The target is a response regulator from Flavobacterium.

Target sequence: MEILLIDDDQDDVEIFIDALDQVGENFMICSSVDSISALHQLSFSNKLPDVIFLDINMPRMDGYEFIKEVKNIERLKDLDIILISNPPEELVIPKISHYQKVRYLAKPASYDSLKNSLSRLLDQS

Starting nanobody, numbered sequentially along the chain: QVQLVESGGALVQPGGSLRLSCAASGFTSDSYLVRWYRQAPGKEREWVAGMLIRLGLTSYEDSVKGRFTISRDDARNTVYLQMNSLKPEDTAVYYCNVDNLGNYWGQGTQVTVSS

Every structure and outcome here is a computed prediction, and none rests on a binding measurement.

## Mutant 1: position 59

What happens when the starting nanobody, our first template, receives p.Ser59Thr in CDR2? The result is a predicted loss, and the template stays as it is. Ser59 rests against the target's Phe44, whereas the threonine mutant cannot be placed reliably on the target. Threonine keeps the hydroxyl but adds a methyl group, for which there may be little room beside the ring.

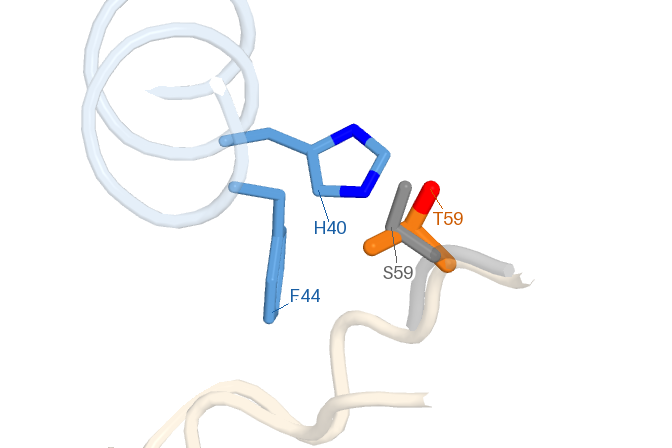
The p.Ser59Thr mutation near target His40 and Phe44, with the old side chain gray, the new one orange and target residues blue. Throughout, dashed lines are the polar contacts of just the one model drawn; the text counts only contacts that most of the models share.

## Mutant 2: positions 55 and 100

How does p.Leu55Phe/p.Asn100Met, spanning CDR2 and CDR3, fare? It brings a predicted gain and becomes the template. Leu55 meets only Met61 of the target, while Phe55 also reaches Ile36, Leu39 and Glu69, although the binder's Leu57 loses touch with Ile36. Residue 100 just grazes target Asn72 in either form. The ring's broader cover of a largely hydrophobic patch is a plausible cause, but the two mutations are not tested separately.

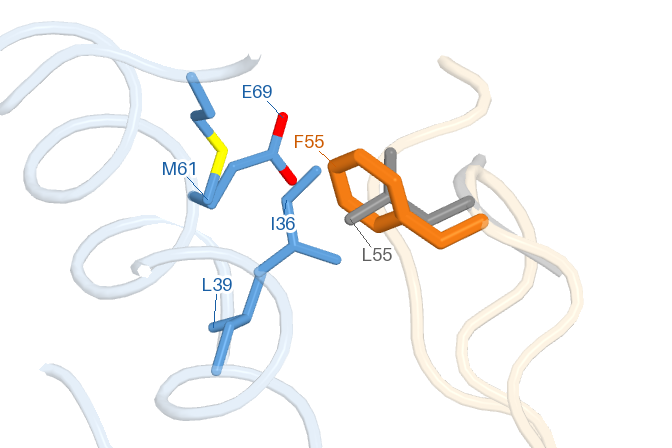
The p.Leu55Phe mutation with target Ile36, Leu39, Met61 and Glu69.

## Mutant 3: position 57

What does a tryptophan in CDR2, p.Leu57Trp, do? A large loss is predicted, so leucine stays. In the template, Leu57 lies against the target's His40; with tryptophan, no dependable arrangement of the complex emerges. The double ring is probably too bulky for this site.

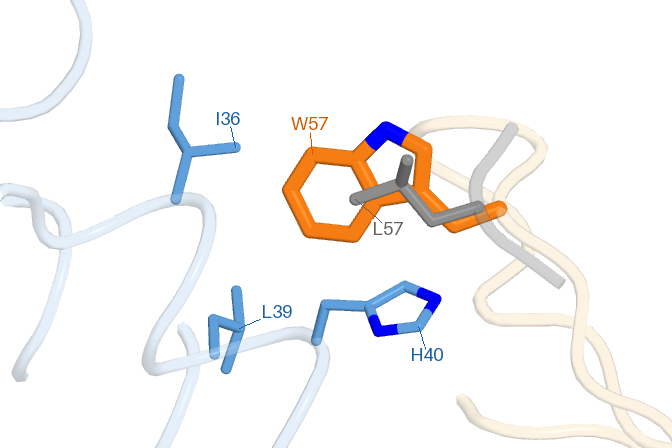
The p.Leu57Trp mutation with target Ile36, Leu39 and His40.

## Mutant 4: positions 52 and 101

Where does p.Leu52Arg/p.Leu101Ile, in CDR2 and CDR3, leave the design? The prediction is essentially unchanged, and neither mutation is kept. Arg52 retains leucine's contact with target Leu39, extends to Ile73 and Glu69, forms a salt bridge with the latter, and hydrogen bonds to its backbone and to Ser43. Ile101 holds target Asn72 as leucine does.

Elsewhere, the binder's Ser31, Arg54 and Leu57 pick up contacts with target Asn72, Glu65 and Ile36 respectively, while its Asp99 loses a hydrogen bond to the backbone of target Arg75. A richer network need not mean a better design, perhaps because polar groups must shed water to join it.

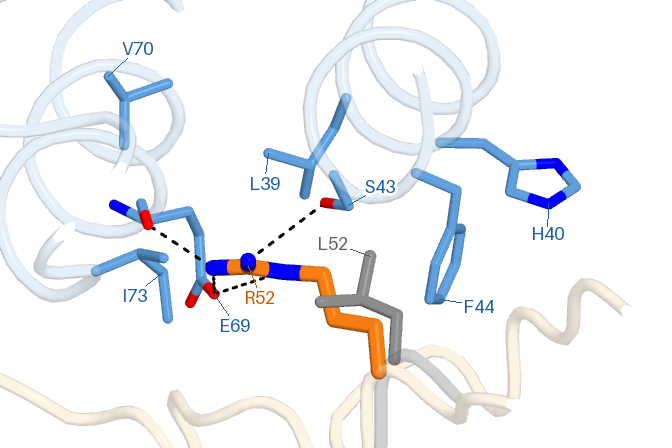
The p.Leu52Arg mutation with target Leu39, Ser43, Glu69, Ile73 and their neighbors.

## Mutant 5: positions 52 and 99

And if the same arginine has a different CDR3 partner, in p.Leu52Arg/p.Asp99Glu? This pair gives a predicted gain, and both mutations enter the template. Arg52 makes the same contacts as in mutant 4. Like aspartate, Glu99 sits against target Ile73 and Glu74 and hydrogen bonds to the Arg75 backbone, but it drops the bond to the Glu74 backbone.

The binder's Leu33 and Leu57 now reach target Ile73 and Ile36 respectively, and its Arg54 pairs with target Glu65. The longer acid may let the loops settle better, although its effect is never seen alone.

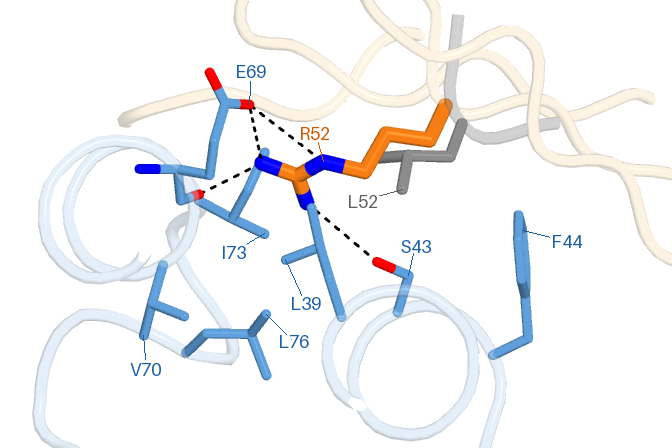
The p.Leu52Arg mutation among target residues including Leu39, Ser43, Glu69 and Ile73.

## Mutant 6: position 53

Does trimming one carbon from a CDR2 side chain, with p.Ile53Val, matter? It yields a predicted gain, and Val53 is carried forward. Neither residue keeps a lasting contact with the target, and the salt bridge from binder Arg54 to target Glu65 disappears. The contacts do not explain this result.

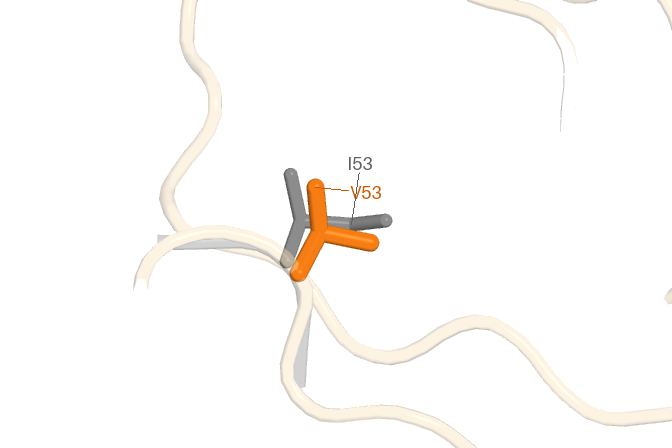
The p.Ile53Val mutation, with no target residue near enough to draw.

## Mutant 7: position 52

What comes of exchanging a charge for an aromatic ring, with p.Arg52Phe? The outcome is a predicted gain, making this the new template. Phe52 still lies against target Leu39, Glu69 and Ile73, without arginine's hydrogen bonds or salt bridge. Binder Leu57 adds a contact with target Leu39, while binder Ser31 loses its hydrogen bond to target Asn72. Filling this greasy site with a ring seems to be worth more than the polar bonds given up.

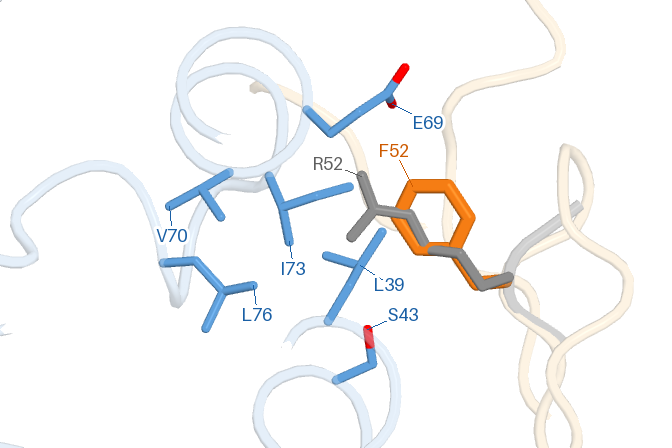
The p.Arg52Phe mutation with target Leu39, Ser43, Glu69, Val70, Ile73 and Leu76.

## Mutant 8: position 57

How does the same ring do further along CDR2, as p.Leu57Phe? Here it produces a predicted loss and is set aside. Phe57 touches the same target residues as leucine, Ile36, Leu39 and His40, but binder Phe52 loses contact with target Glu69. Taken with the tryptophan result, this suggests that extra bulk at 57 disturbs the neighboring fit.

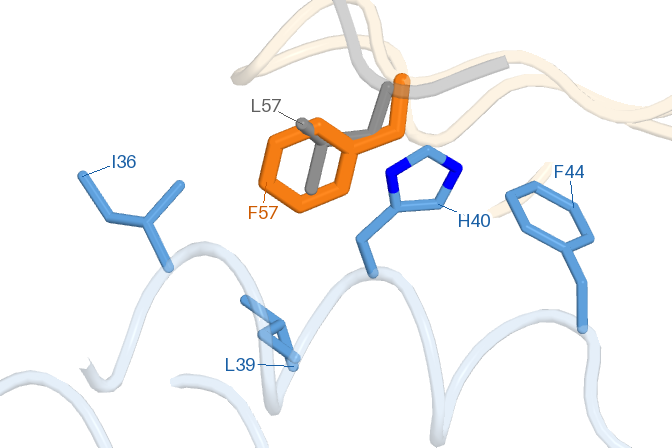
The p.Leu57Phe mutation with target Ile36, Leu39, His40 and Phe44.

## Mutant 9: position 101

What does p.Leu101Ile in CDR3 do on its own? The prediction hardly moves, and Leu101 remains. Both residues lean on target Asn72 and Lys77 and make a backbone-to-backbone hydrogen bond with Asn72. Shifting the side chain's branch point apparently matters little to either interaction.

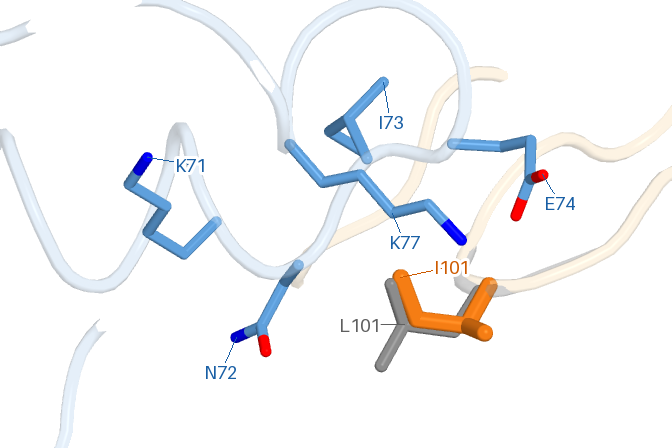
The p.Leu101Ile mutation with target Lys71, Asn72, Ile73, Glu74 and Lys77.

## Mutant 10: position 31

How does the design respond to p.Ser31Tyr in CDR1? It suffers a large predicted loss, so the template keeps serine. Ser31 now hydrogen bonds to target Glu69, while the mutant's position on the target is uncertain. Tyrosine carries its hydroxyl much farther out, so it may both miss that bond and crowd the interface.

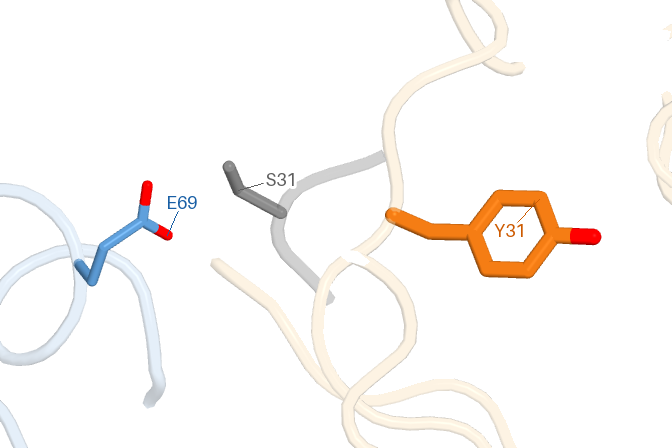
The p.Ser31Tyr mutant laid onto the template's pose, beside target Glu69.

## Mutant 11: positions 50 and 54

What follows from the CDR2 pair p.Gly50Pro/p.Arg54Thr? A large predicted loss follows, and both are discarded. In the template, Gly50 skims target Phe44 and Arg54 forms a salt bridge with target Glu69. The mutant finds no convincing fit. Proline could distort the backbone, and threonine cannot supply the charge; either or both may be responsible.

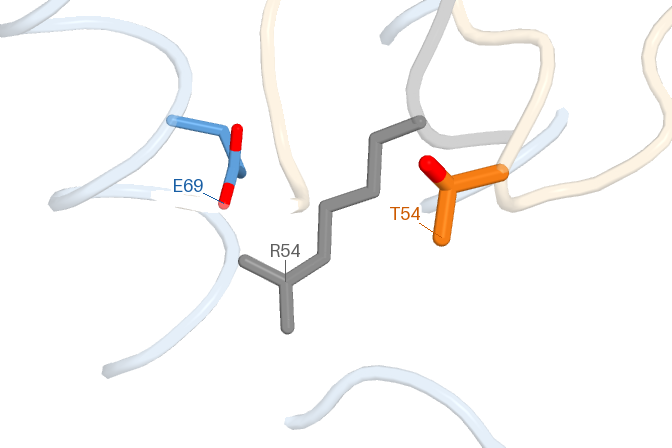
The p.Arg54Thr mutation with target Glu69.

## Mutant 12: positions 52 and 59

What if two CDR2 residues shrink together, in p.Phe52Asn/p.Ser59Gly? The predicted loss is large, and the template stands. Phe52 normally covers target Leu39, Glu69 and Ile73, and Ser59 meets target Phe44, but the mutant complex is too uncertain to read. Polar asparagine is probably a poor substitute for the ring, though removing the side chain at 59 may contribute too.

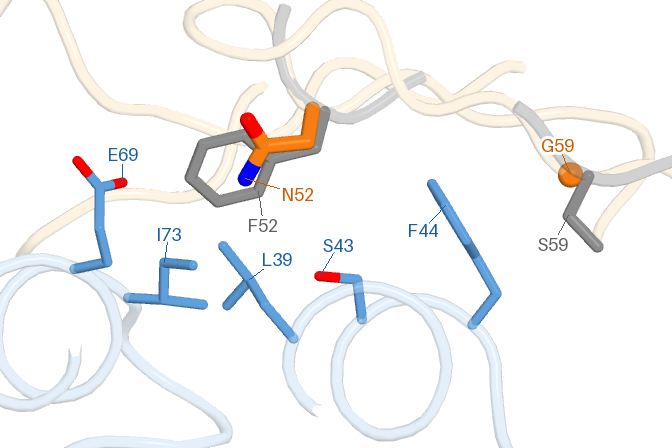
The p.Phe52Asn/p.Ser59Gly mutations with target Leu39, Ser43, Phe44, Glu69 and Ile73.

## Mutant 13: position 52

What is the effect of p.Phe52Ser alone? It too causes a large predicted loss, and phenylalanine is retained. In place of the ring's packing against target Leu39, Glu69 and Ile73, serine only brushes Leu39 and Phe44. Binder Leu33 also parts from target Phe44, which suggests that the ring supports contacts beyond its own.

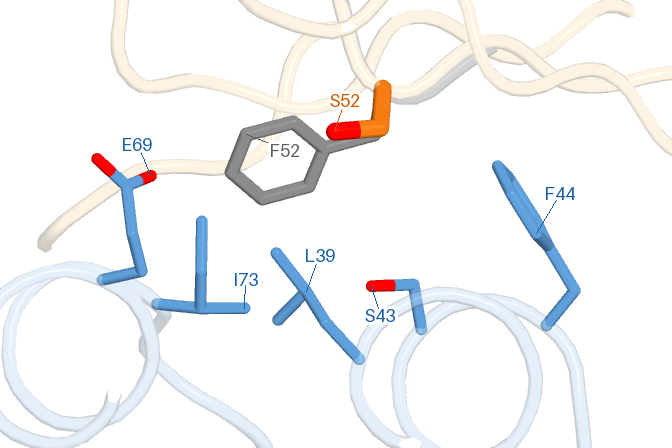
The p.Phe52Ser mutation with target Leu39, Ser43, Phe44, Glu69 and Ile73.

## Mutant 14: positions 50 and 55

How does p.Gly50Gln/p.Phe55Tyr in CDR2 compare with the template? It shows a large predicted loss and is dropped. Gly50 lies just within reach of target Phe44, and Phe55 spans target Ile36, Leu39, Met61 and Glu69; the mutant has no trustworthy placement. Glutamine may need space that is unavailable, or tyrosine may bury its hydroxyl without a partner.

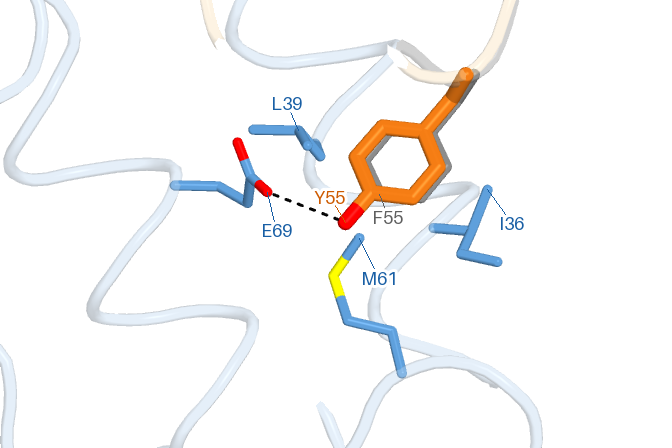
The p.Phe55Tyr mutation with target Ile36, Leu39, Met61 and Glu69.

## Mutant 15: position 100

Does a polar replacement in CDR3, p.Met100Gln, shift the balance? Neither a clear gain nor a clear loss is predicted, so Met100 stays. The backbone hydrogen bond with target Glu74 persists, glutamine adds a contact with target Asn72, and binder Arg35 bonds to the backbone of target Ser43. This position seems to act mainly through its main chain.

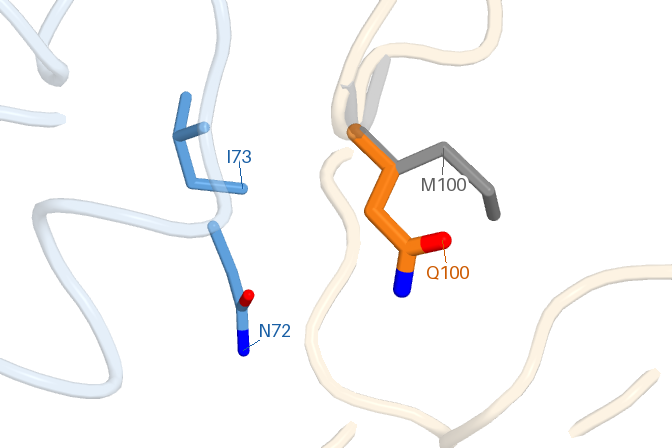
The p.Met100Gln mutation with target Asn72 and Ile73.

## Mutant 16: positions 32 and 99

What results from p.Tyr32Phe/p.Glu99Tyr, across CDR1 and CDR3? The prediction is a large loss, leaving the template unchanged. Tyr32 has only glancing contact with target Ile73, whereas Glu99 rests on target Ile73 and Glu74 and hydrogen bonds to the Arg75 backbone. The mutant cannot be positioned with confidence. Replacing that acid with a bulky ring is the likelier cause, but Tyr32 could also help shape its loop.

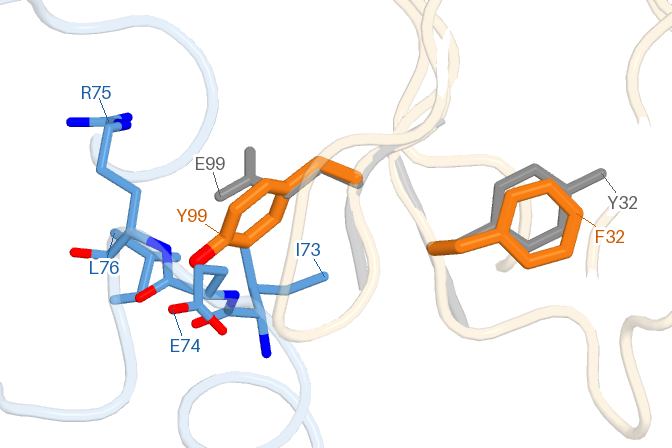
The p.Tyr32Phe/p.Glu99Tyr mutant laid onto the template's pose, with target Ile73, Glu74, Arg75 and Leu76.

## Mutant 17: position 52

What happens with no side chain at all, as in p.Phe52Gly? A large predicted loss rules it out. The ring's contacts with target Leu39, Glu69 and Ile73 give way to a faint touch on Phe44. The binder's Leu33, Phe55 and Leu57 also lose target Phe44, Glu69 and Leu39 respectively, as though the surrounding interface were built around Phe52.

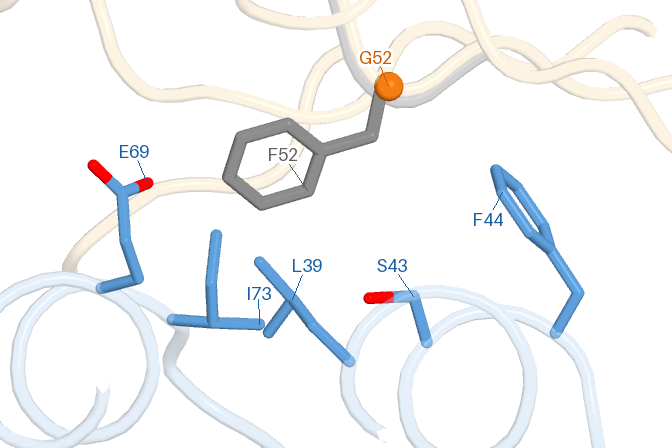
The p.Phe52Gly mutation with target Leu39, Ser43, Phe44, Glu69 and Ile73.

## Mutant 18: positions 33 and 100

How do the polar residues of p.Leu33Glu/p.Met100Asn suit CDR1 and CDR3? They lead to a large predicted loss and are not adopted. Leu33 contacts target Ser43, Phe44 and Ile73. Glu33 gains a hydrogen bond to Ser43 and a salt bridge with target Arg75, but lets go of Phe44. Asn100 keeps the backbone bond with target Glu74, yet binder Gly102 loses its own bond to that residue, and binder Leu101 leaves target Lys77.

Placing a charge among hydrophobic groups may cost more than the salt bridge returns, although Asn100 could share the blame.

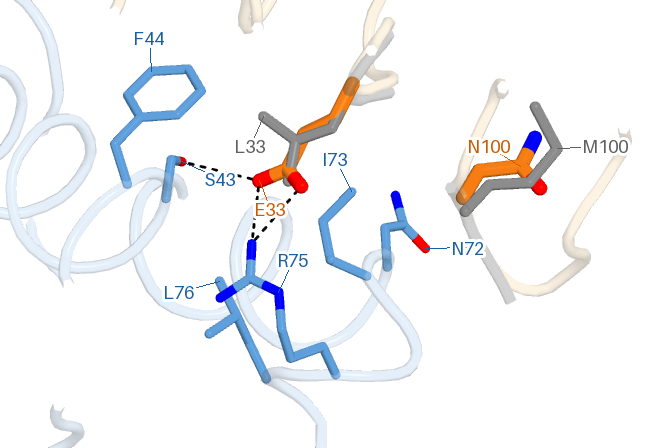
The p.Leu33Glu/p.Met100Asn mutations with target Ser43, Phe44, Asn72, Ile73, Arg75 and Leu76.

## Mutant 19: position 58

What does a hydrophobic replacement in CDR2, p.Thr58Leu, bring? It comes out about level in the prediction, and Thr58 is kept. Both residues hydrogen bond to target His40 through their own backbone, which probably explains the tolerance. Binder Arg35 gains a bond to the backbone of target Ser43, with no evident benefit.

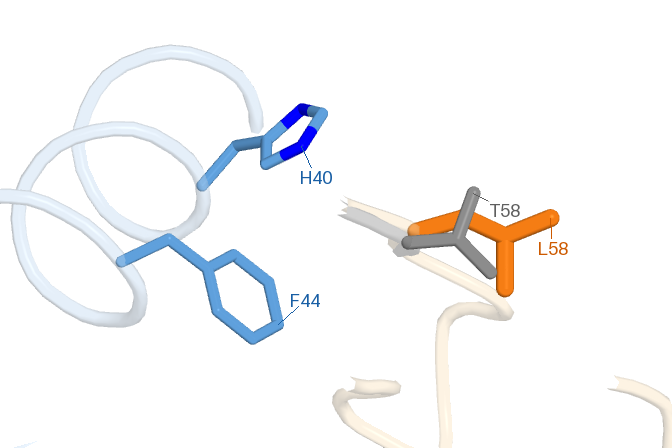
The p.Thr58Leu mutation with target His40 and Phe44.

## What the target wants

The best design overall is mutant 7, which carries p.Leu52Phe/p.Ile53Val/p.Leu55Phe/p.Asp99Glu/p.Asn100Met. It shows a large predicted gain over the starting nanobody, and its interface is modelled with confidence.

Final sequence: QVQLVESGGALVQPGGSLRLSCAASGFTSDSYLVRWYRQAPGKEREWVAGMFVRFGLTSYEDSVKGRFTISRDDARNTVYLQMNSLKPEDTAVYYCNVEMLGNYWGQGTQVTVSS

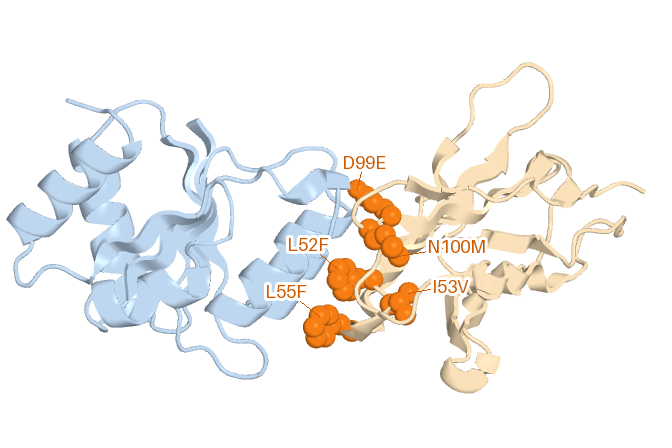
The whole final complex, with the target pale blue, the binder pale orange and side chains that differ from the start as orange spheres.

The predictions favor a hydrophobic CDR2 over the target's Ile36, Leu39, Met61 and Ile73. Binder position 52 offers the clearest evidence: phenylalanine does best, leucine and arginine are workable, and serine or glycine brings a large predicted loss. Phenylalanine at 55 and leucine at 33 complete the patch, though both are varied only in double mutants. Fit matters as well as size, since leucine is preferred to aromatic rings at 57, and serine to threonine at 59. Valine is favored at 53 for reasons the contacts do not reveal.

Around this core, the favored design directs its Ser31 and Arg54 toward target Glu69, and its Glu99 toward the backbone of target Arg75. Binder positions 58, 100 and 101 hydrogen bond through their main chain and tolerate the single replacements tried.

The predictions argue against extra bulk at binder positions 31, 57 and 59, and against emptying position 52. With less certainty, they also discourage replacing Gly50 or Arg54, putting a charge at 33, or placing a ring at 99. On this surface, they tend to favor snug hydrophobic packing over additional hydrogen bonds and salt bridges.